# Side-chain changes in a minibinder against a Mobiluncus DUF3168 protein

The target was a DUF3168 domain-containing protein from Mobiluncus, and the sequence used may represent one domain of it. Its site consisted mainly of β-strands, bordered by loops and part of a helix.

Target sequence: MIAQARRELKESLQEGFPEVKVYAFPPDRLEGPAVILDTAPAVDTGDTYQSFNIGFKITLIAARAGDLEIEVSSLDAMISALLATLENSEISGGSHFIAQAADGQQFLAYELTATTDYRKE

Starting binder, 66 residues long: SLIYRIDLGDASLEAQRVLMSMPRVRTERDARAFVRRLRELARRDPRDRRAAEQAIAQLRELRARQ

Backbone model:
Amino acid sequence: MIAQARRELKESLQEGFPEVKVYAFPPDRLEGPAVILDTAPAVDTGDTYQSFNIGFKITLIAARAGDLEIEVSSLDAMISALLATLENSEISGGSHFIAQAADGQQFLAYELTATTDYRKE
Amino acid sequence: SLIYRIDLGDASLEAQRVLMSMPRVRTERDARAFVRRLRELARRDPRDRRAAEQAIAQLRELRARQ
């Protein structure tokens, strides 16, 4: 079900980002670097009658470094690691943005949607 | 946990650098100067226009609350 799919995706992301905090849900306080699963996945019928396609929105938050070129480069590396981690998923979207956290800090960020076929049960 | 976001699209590195300085805008004079800078970005390069316009809208909304 969705909760299990979220746990499995979080575990896969943690393996792909062993030294980065991976959040199964958006955290109250943003800190970089981070990988964040959004709250509301898209669910559709799967490739077979025994499965669902579940799309999670994933947000990457770059570490602050005091130098924009370093921050851009580290975000590029995170995007590459994300795509390598998601090789069994269908990728859609893909956009860069600036996020401002509640404490006023800004971060370079990237988001995409990863859709994977999950077996029922 | 996000107050706002500015979608960058294909915005240039120069534009990204300017946009990342928005939290340093503290006074009405600084805000007017920053809006002029954002308008200049939007005129110089079509790639930067959407991000610059989003930033202008966000800055005006934040200042209106004060």

In the starting design, the binder's first strand and adjoining loops formed backbone hydrogen bonds along the target stretch from H96 to A102. Its first helix lay against target L68, E69, I98 and Q106. All structures and all shifts in binding came from computation, and none was measured. Each candidate was built on the best design so far, called the reference, and compared with it.

## The paired strand and the surrounding helices

The first candidate combined G to I at position 9 with L to E at position 19, and it ranked far worse than the starting design. Binder G9, in a loop, had only grazed target H96, while L19 in the first helix had rested against target I98. The candidate could not be placed reliably on the target, so its contacts were unknown. A carboxylate beside a hydrophobic residue may have been costly, as may a branched side chain in place of a flexible glycine. Neither change was kept.

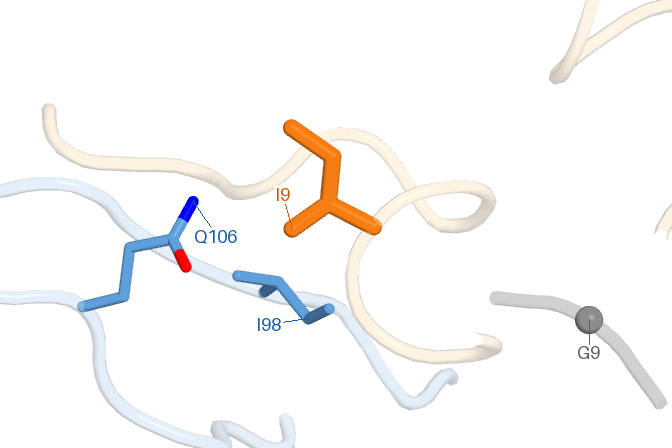
G to I at binder position 9, overlaid on the earlier design's pose, with the old side chain in gray, the new one in orange and target I98 and Q106 in blue. Only one of the repeated predictions is pictured each time, with dashes for its possible hydrogen bonds; some don't hold up in repeat predictions, and the text doesn't count them.

With Y to G at position 4, predicted affinity rose sharply. The tyrosine, in the binder's strand, had leaned on target Q100 and hydrogen-bonded to target Q106. Glycine gave up both interactions but retained the backbone hydrogen bond to Q100. Elsewhere, binder I3 gained contact with target Q100, and binder M20 with target L108. Removing the ring probably let the two surfaces settle closer together, outweighing what the tyrosine had supplied. This candidate became the reference.

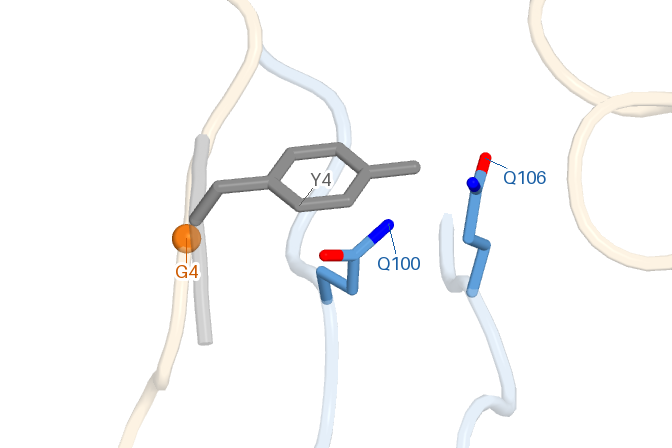
Y to G at binder position 4, with target Q100 and Q106.

Changing R to K at position 5 together with M to L at position 22 was predicted to diminish binding. Like arginine, the lysine on the binder's strand lay against target F97 and formed a salt bridge with target E111. In the first helix, M22 had brushed target Q100 and Q106, whereas leucine brushed only Q106. Such similar contacts did not clearly explain the decline, and both changes were dropped.

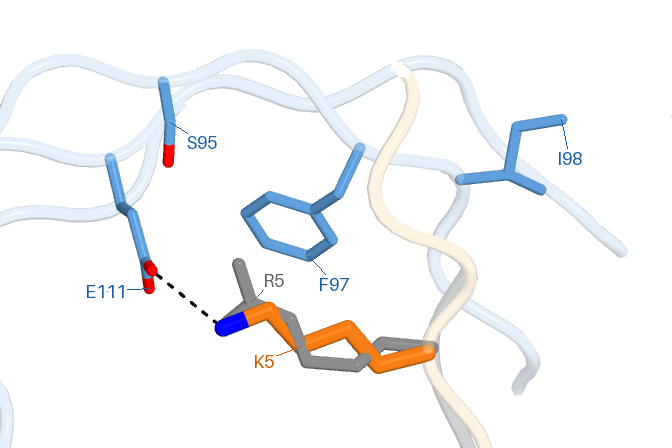
R to K at binder position 5, with target S95, F97, I98 and E111.

A candidate carrying S to F at position 1 and P to Y at position 23 ranked worse. Binder S1 had made only marginal contact with target P27 and D28, while phenylalanine spread across target P26, P27, L30 and I36. In the first helix, the packing of P23 against target Q106 gave way to a backbone hydrogen bond. The backbones of binder L19 and M22 also bonded to Q106, and binder M20 reached target R64. The added contacts did not account for the poorer result, and the reference stayed as it was.

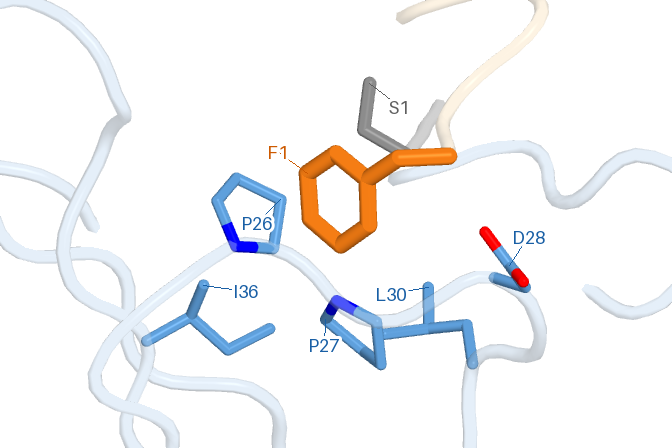
S to F at binder position 1, with target P26, P27, D28, L30 and I36.

Q to L at position 58 was predicted to boost binding. The glutamine, in the binder's third helix, had scarcely reached target Q100. Leucine packed against that residue, and binder L62, about a helical turn away, now did so too. Although glutamine has a polar tip, its methylene groups offer a nonpolar surface, which the leucines plausibly covered on Q100. L58 joined G4 in the new reference.

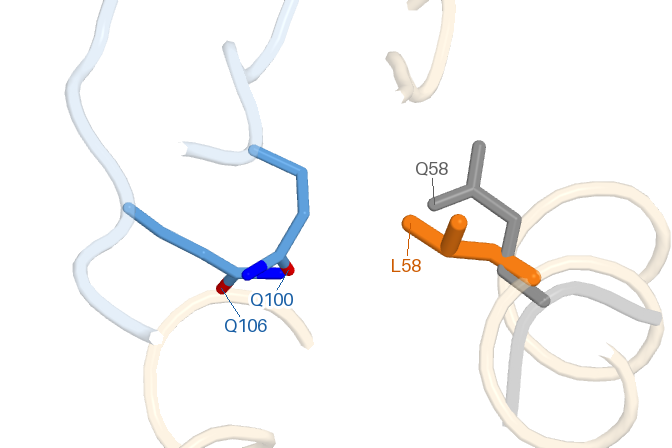
Q to L at binder position 58, with target Q100 and Q106.

## Along the target stretch from H96 to A102

Predicted affinity fell steeply with I to V at position 3 and L to V at position 8. In the binder's strand, V3 kept the backbone bond to target Q100 and the packing against Q100 and A102, but lost isoleucine's contact with target A101. In the following loop, V8 preserved the backbone bond to target H96 and still met H96, F97 and I98. Shorter side chains may have filled these spaces less well, although the contacts changed little for so large an effect. The pair was discarded.

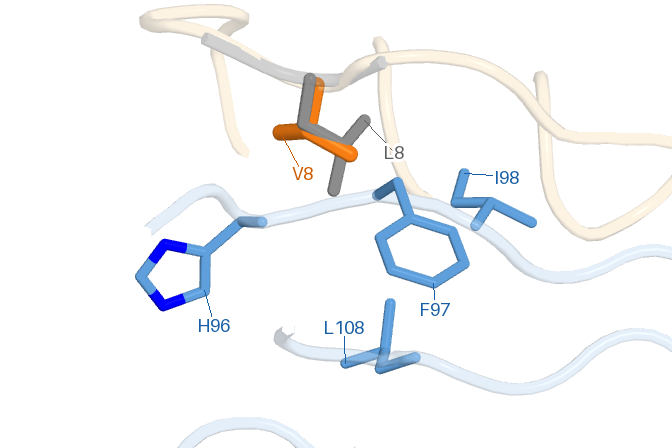
L to V at binder position 8, with target H96, F97, I98 and L108.

The candidate with G to S at position 4 ranked far worse. Serine maintained the backbone hydrogen bond with target Q100, but binder L58 and L62 both lost their contact with that residue. Taken with the earlier tyrosine result, this suggested that even a small side chain here obstructed close packing around Q100. Glycine was retained.

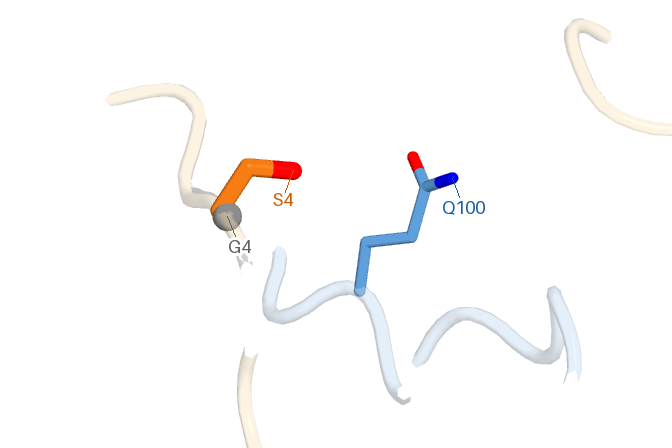
G to S at binder position 4, with target Q100.

Changing I to W at position 6 was predicted to diminish binding greatly. Binder I6 had paired with target I98 through a backbone hydrogen bond, and the tryptophan candidate yielded no dependable bound arrangement. The bulky indole may have been impossible to accommodate without disturbing the strand pairing or the binder's own fold. The reference kept I6.

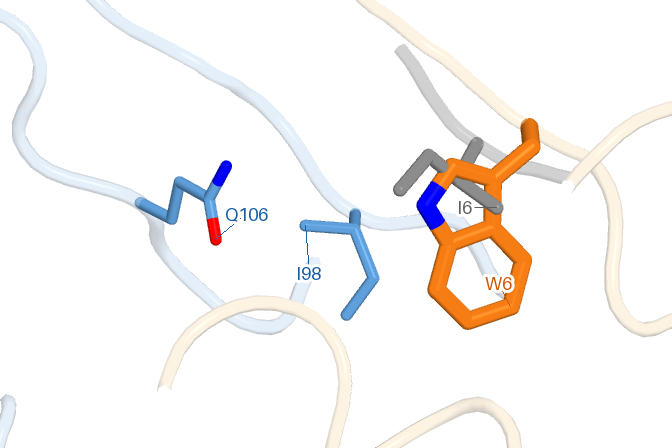
I to W at binder position 6, with target I98 and Q106.

I to V at position 6, combined with Q to M at position 16, left predicted affinity about the same. Valine, which is β-branched like isoleucine and well suited to strands, preserved the backbone bond to target I98. In the binder's first helix, Q16 had lightly touched target L68, V72 and L108. Methionine packed against L68 and L108, but binder M20 lost its own contact with L108, so one interaction may simply have replaced another. The changes were not carried forward.

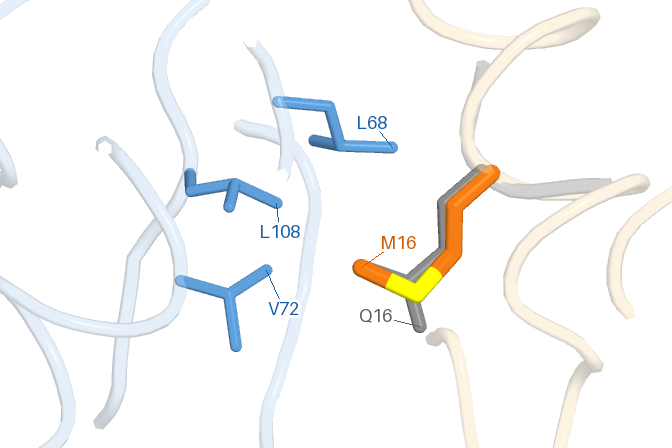
Q to M at binder position 16, with target L68, V72 and L108.

When R to S at position 5 accompanied I to V at position 6, the candidate ranked far worse. Its placement on the target was too uncertain to assign contacts. In the reference, binder R5 lay against target F97 and formed a salt bridge with target E111, while binder I6 bonded to the backbone of target I98. Serine is short and uncharged, and valine had been tolerated in the preceding candidate, so losing the arginine was the likelier cause. Neither change was tested alone, and neither was kept.

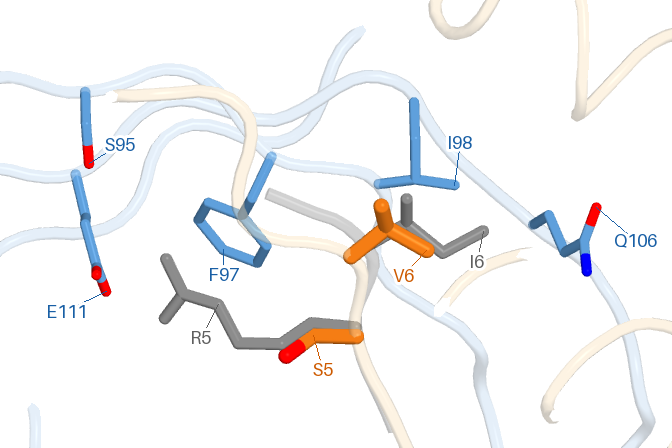
R to S at binder position 5 and I to V at position 6, with target S95, F97, I98, Q106 and E111.

S to G at position 1 and I to A at position 3 together lowered predicted affinity. In this reference, binder S1 made backbone hydrogen bonds with target D28 and A102, and glycine did the same. Binder A3 held the backbone bond to target Q100 and still touched Q100 and A102, but no longer reached target A101. The smaller nonpolar surface at position 3 was a possible explanation, and the candidate was set aside.

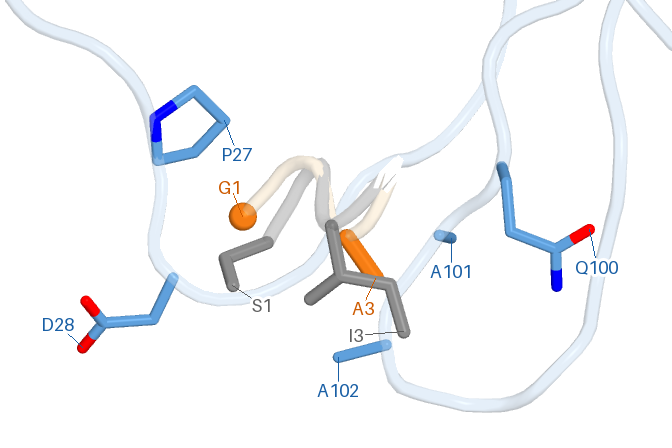
S to G at binder position 1 and I to A at position 3, with target P27, D28, Q100, A101 and A102.

A large fall in predicted affinity followed L to E at position 8. Glutamate kept leucine's backbone bond to target H96 and its contacts with H96, F97 and I98, while binder M20 lost contact with target F107. Holding a charge against this largely nonpolar patch probably carried a desolvation cost, even though the neighbouring residues were the same. L8 remained in the reference.

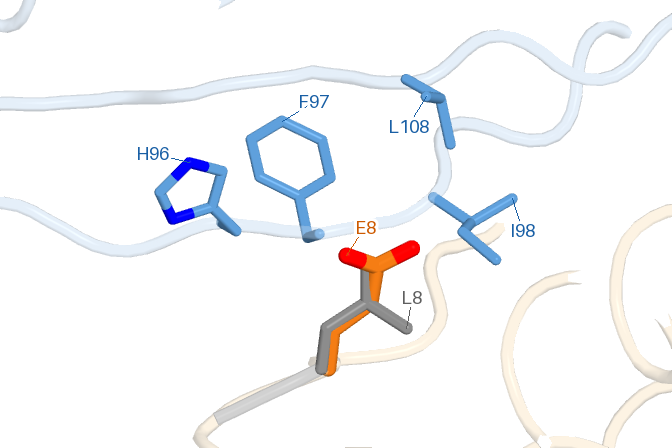
L to E at binder position 8, with target H96, F97, I98 and L108.

## The binder's first and third helices

The candidate pairing P to I at position 23 with L to K at position 58 ranked far worse. Binder P23 had rested on target Q106, whereas isoleucine met target G104 and Q105. In the third helix, K58 only skimmed target Q100, and binder L62 lost its contact there as well. Binder I6 gained contact with Q100, and the backbones of binder L19 and M20 bonded to Q106. Uncovering Q100 by the third helix was a plausible cause, but it could not be separated from the rearrangement around position 23. Both changes were rejected.

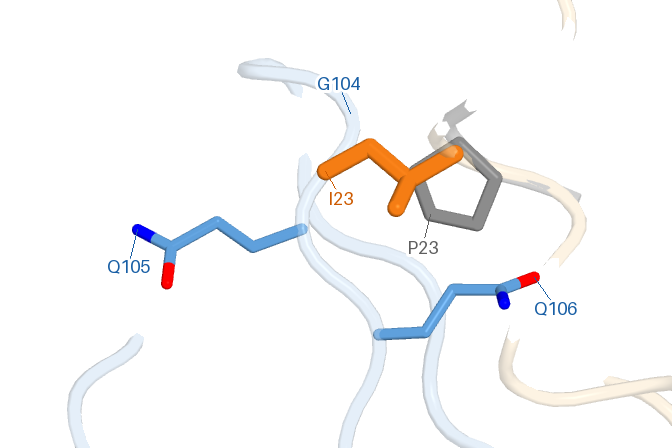
P to I at binder position 23, with target G104, Q105 and Q106.

L to I at position 13 made essentially no difference to the ranking. Leucine in the binder's first helix had contacted target L68 and E69, and isoleucine contacted only L68. Either isomer apparently supplied an adequate hydrophobic partner for that target leucine. The reference kept L13.

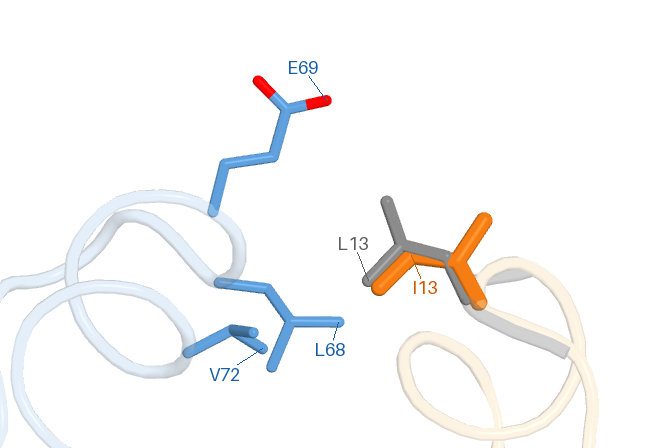
L to I at binder position 13, with target L68, E69 and V72.

With L to F at position 62, predicted affinity fell. Phenylalanine in the binder's third helix maintained leucine's contact with target Q100 and extended to target G104. No lost contact explained the result, though the rigid ring may have fitted less comfortably than leucine. The change was not adopted.

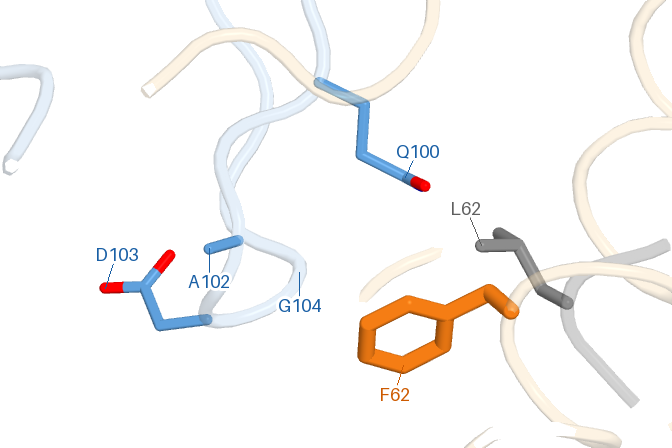
L to F at binder position 62, with target Q100, A102, D103 and G104.

## The binder's N-terminal segment

Tested alone, S to G at position 1 ranked about level with the reference, which kept its serine. Both residues formed backbone hydrogen bonds with target D28 and A102, interactions that require no side chain. This result pointed to alanine at position 3 as the source of the decline when those two changes had been combined.

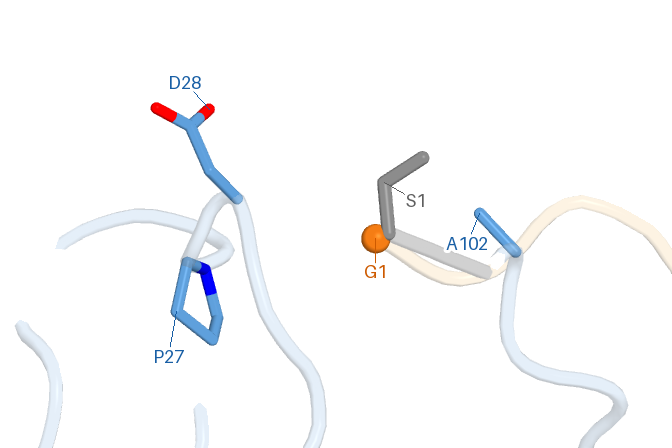
S to G at binder position 1, with target P27, D28 and A102.

Changing L to I at both position 2 and position 19 was predicted to boost binding. Binder L2 had lain against target A99 and Q100, whereas I2 lay against target F97 and A99. In the first helix, I19 contacted target I98 as leucine had, and elsewhere binder S1 lost its backbone bond to target A102. The aromatic F97 may have offered position 2 a better hydrophobic partner, but neither change was isolated, so the gain belonged to the pair. Both entered the reference alongside G4 and L58.

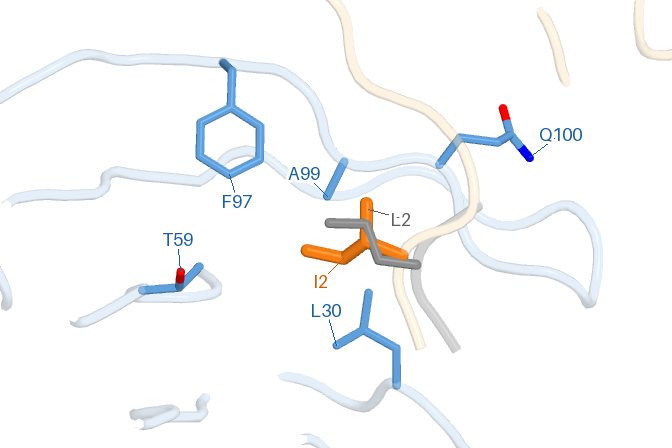
L to I at binder position 2, with target L30, T59, F97, A99 and Q100.

G to Y at position 4, which restored the starting residue, ranked worse. Tyrosine kept the backbone bond and again leaned on target Q100, but binder I3, L58 and L62 all lost their packing against it. As with serine, a side chain here seemed to keep other binder residues away from Q100. G4 stayed in place.

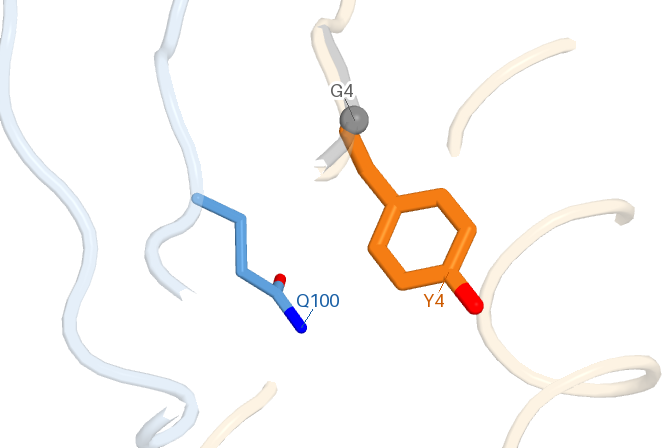
G to Y at binder position 4, with target Q100.

Predicted affinity fell sharply for the candidate with I to T at position 3 and L to K at position 13. Binder T3 retained the strand pairing and the contacts with target A101 and A102, and it added hydrogen bonds to the backbone of target Q100 and A101, but it no longer packed against Q100. Binder K13 hardly reached target L68, where leucine had engaged both L68 and E69, and binder M20 lost contact with target L108. Each change put a polar residue in place of a hydrophobic one, and the new hydrogen bonds apparently did not compensate. Neither was kept.

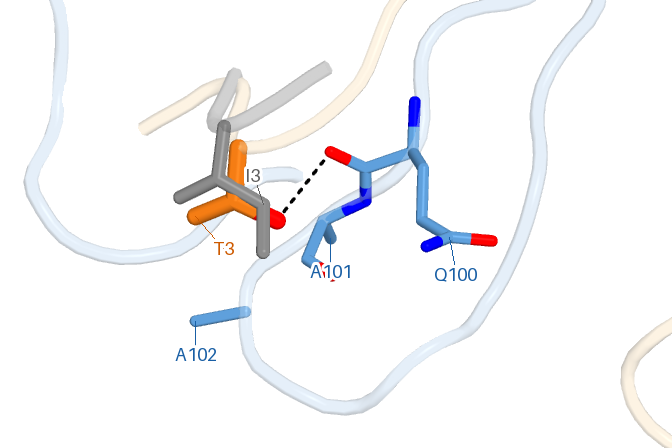
I to T at binder position 3, with target Q100, A101 and A102.

## The interface as a whole

The best design carried L to I at position 2, Y to G at position 4, L to I at position 19 and Q to L at position 58. It ranked far better than the start, and its interface was predicted with confidence.

Final binder sequence: SIIGRIDLGDASLEAQRVIMSMPRVRTERDARAFVRRLRELARRDPRDRRAAEQAIALLRELRARQ

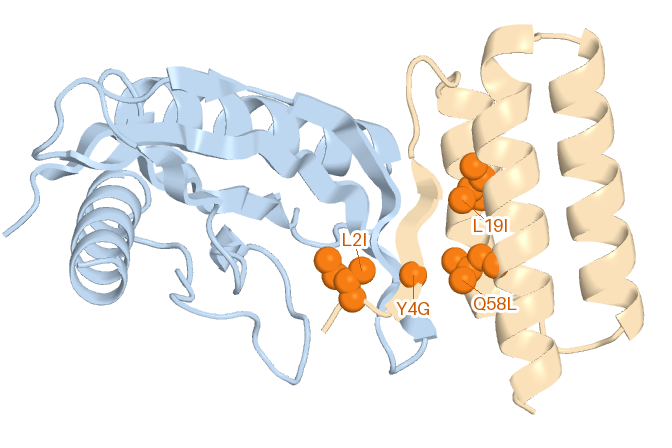
The final complex, with the target in pale blue, the binder in pale orange and the side chains that differ from the start as orange spheres.

The predictions favored a binder whose backbone paired with target H96, I98 and Q100 through positions 8, 6, 4 and 3. Along this segment they preferred isoleucine at position 3, glycine at 4, isoleucine or possibly valine at 6, and leucine at 8. Arginine at position 5 suited the neighbouring target F97 and E111. Around the strand, the favored side chains were nonpolar: binder I2 against target F97 and A99, I19 against target I98, leucine or isoleucine at position 13 against target L68, and L58 and L62 over target Q100. Binder M20 contacted target R64, I98 and Q106 to L108, and binder R17 formed a salt bridge with target E69, but neither was varied.

The predictions disfavored both side chains tried at position 4, aromatic bulk at positions 6 and 62, and a negative charge at position 8. They also pointed against shortening position 3. Evidence from paired changes, which was less certain, argued against replacing R5 or P23 and against charges at positions 13, 19 and 58. Overall, they favored intact strand pairing surrounded by closely fitting aliphatic side chains, with room left for the binder's third helix to reach target Q100.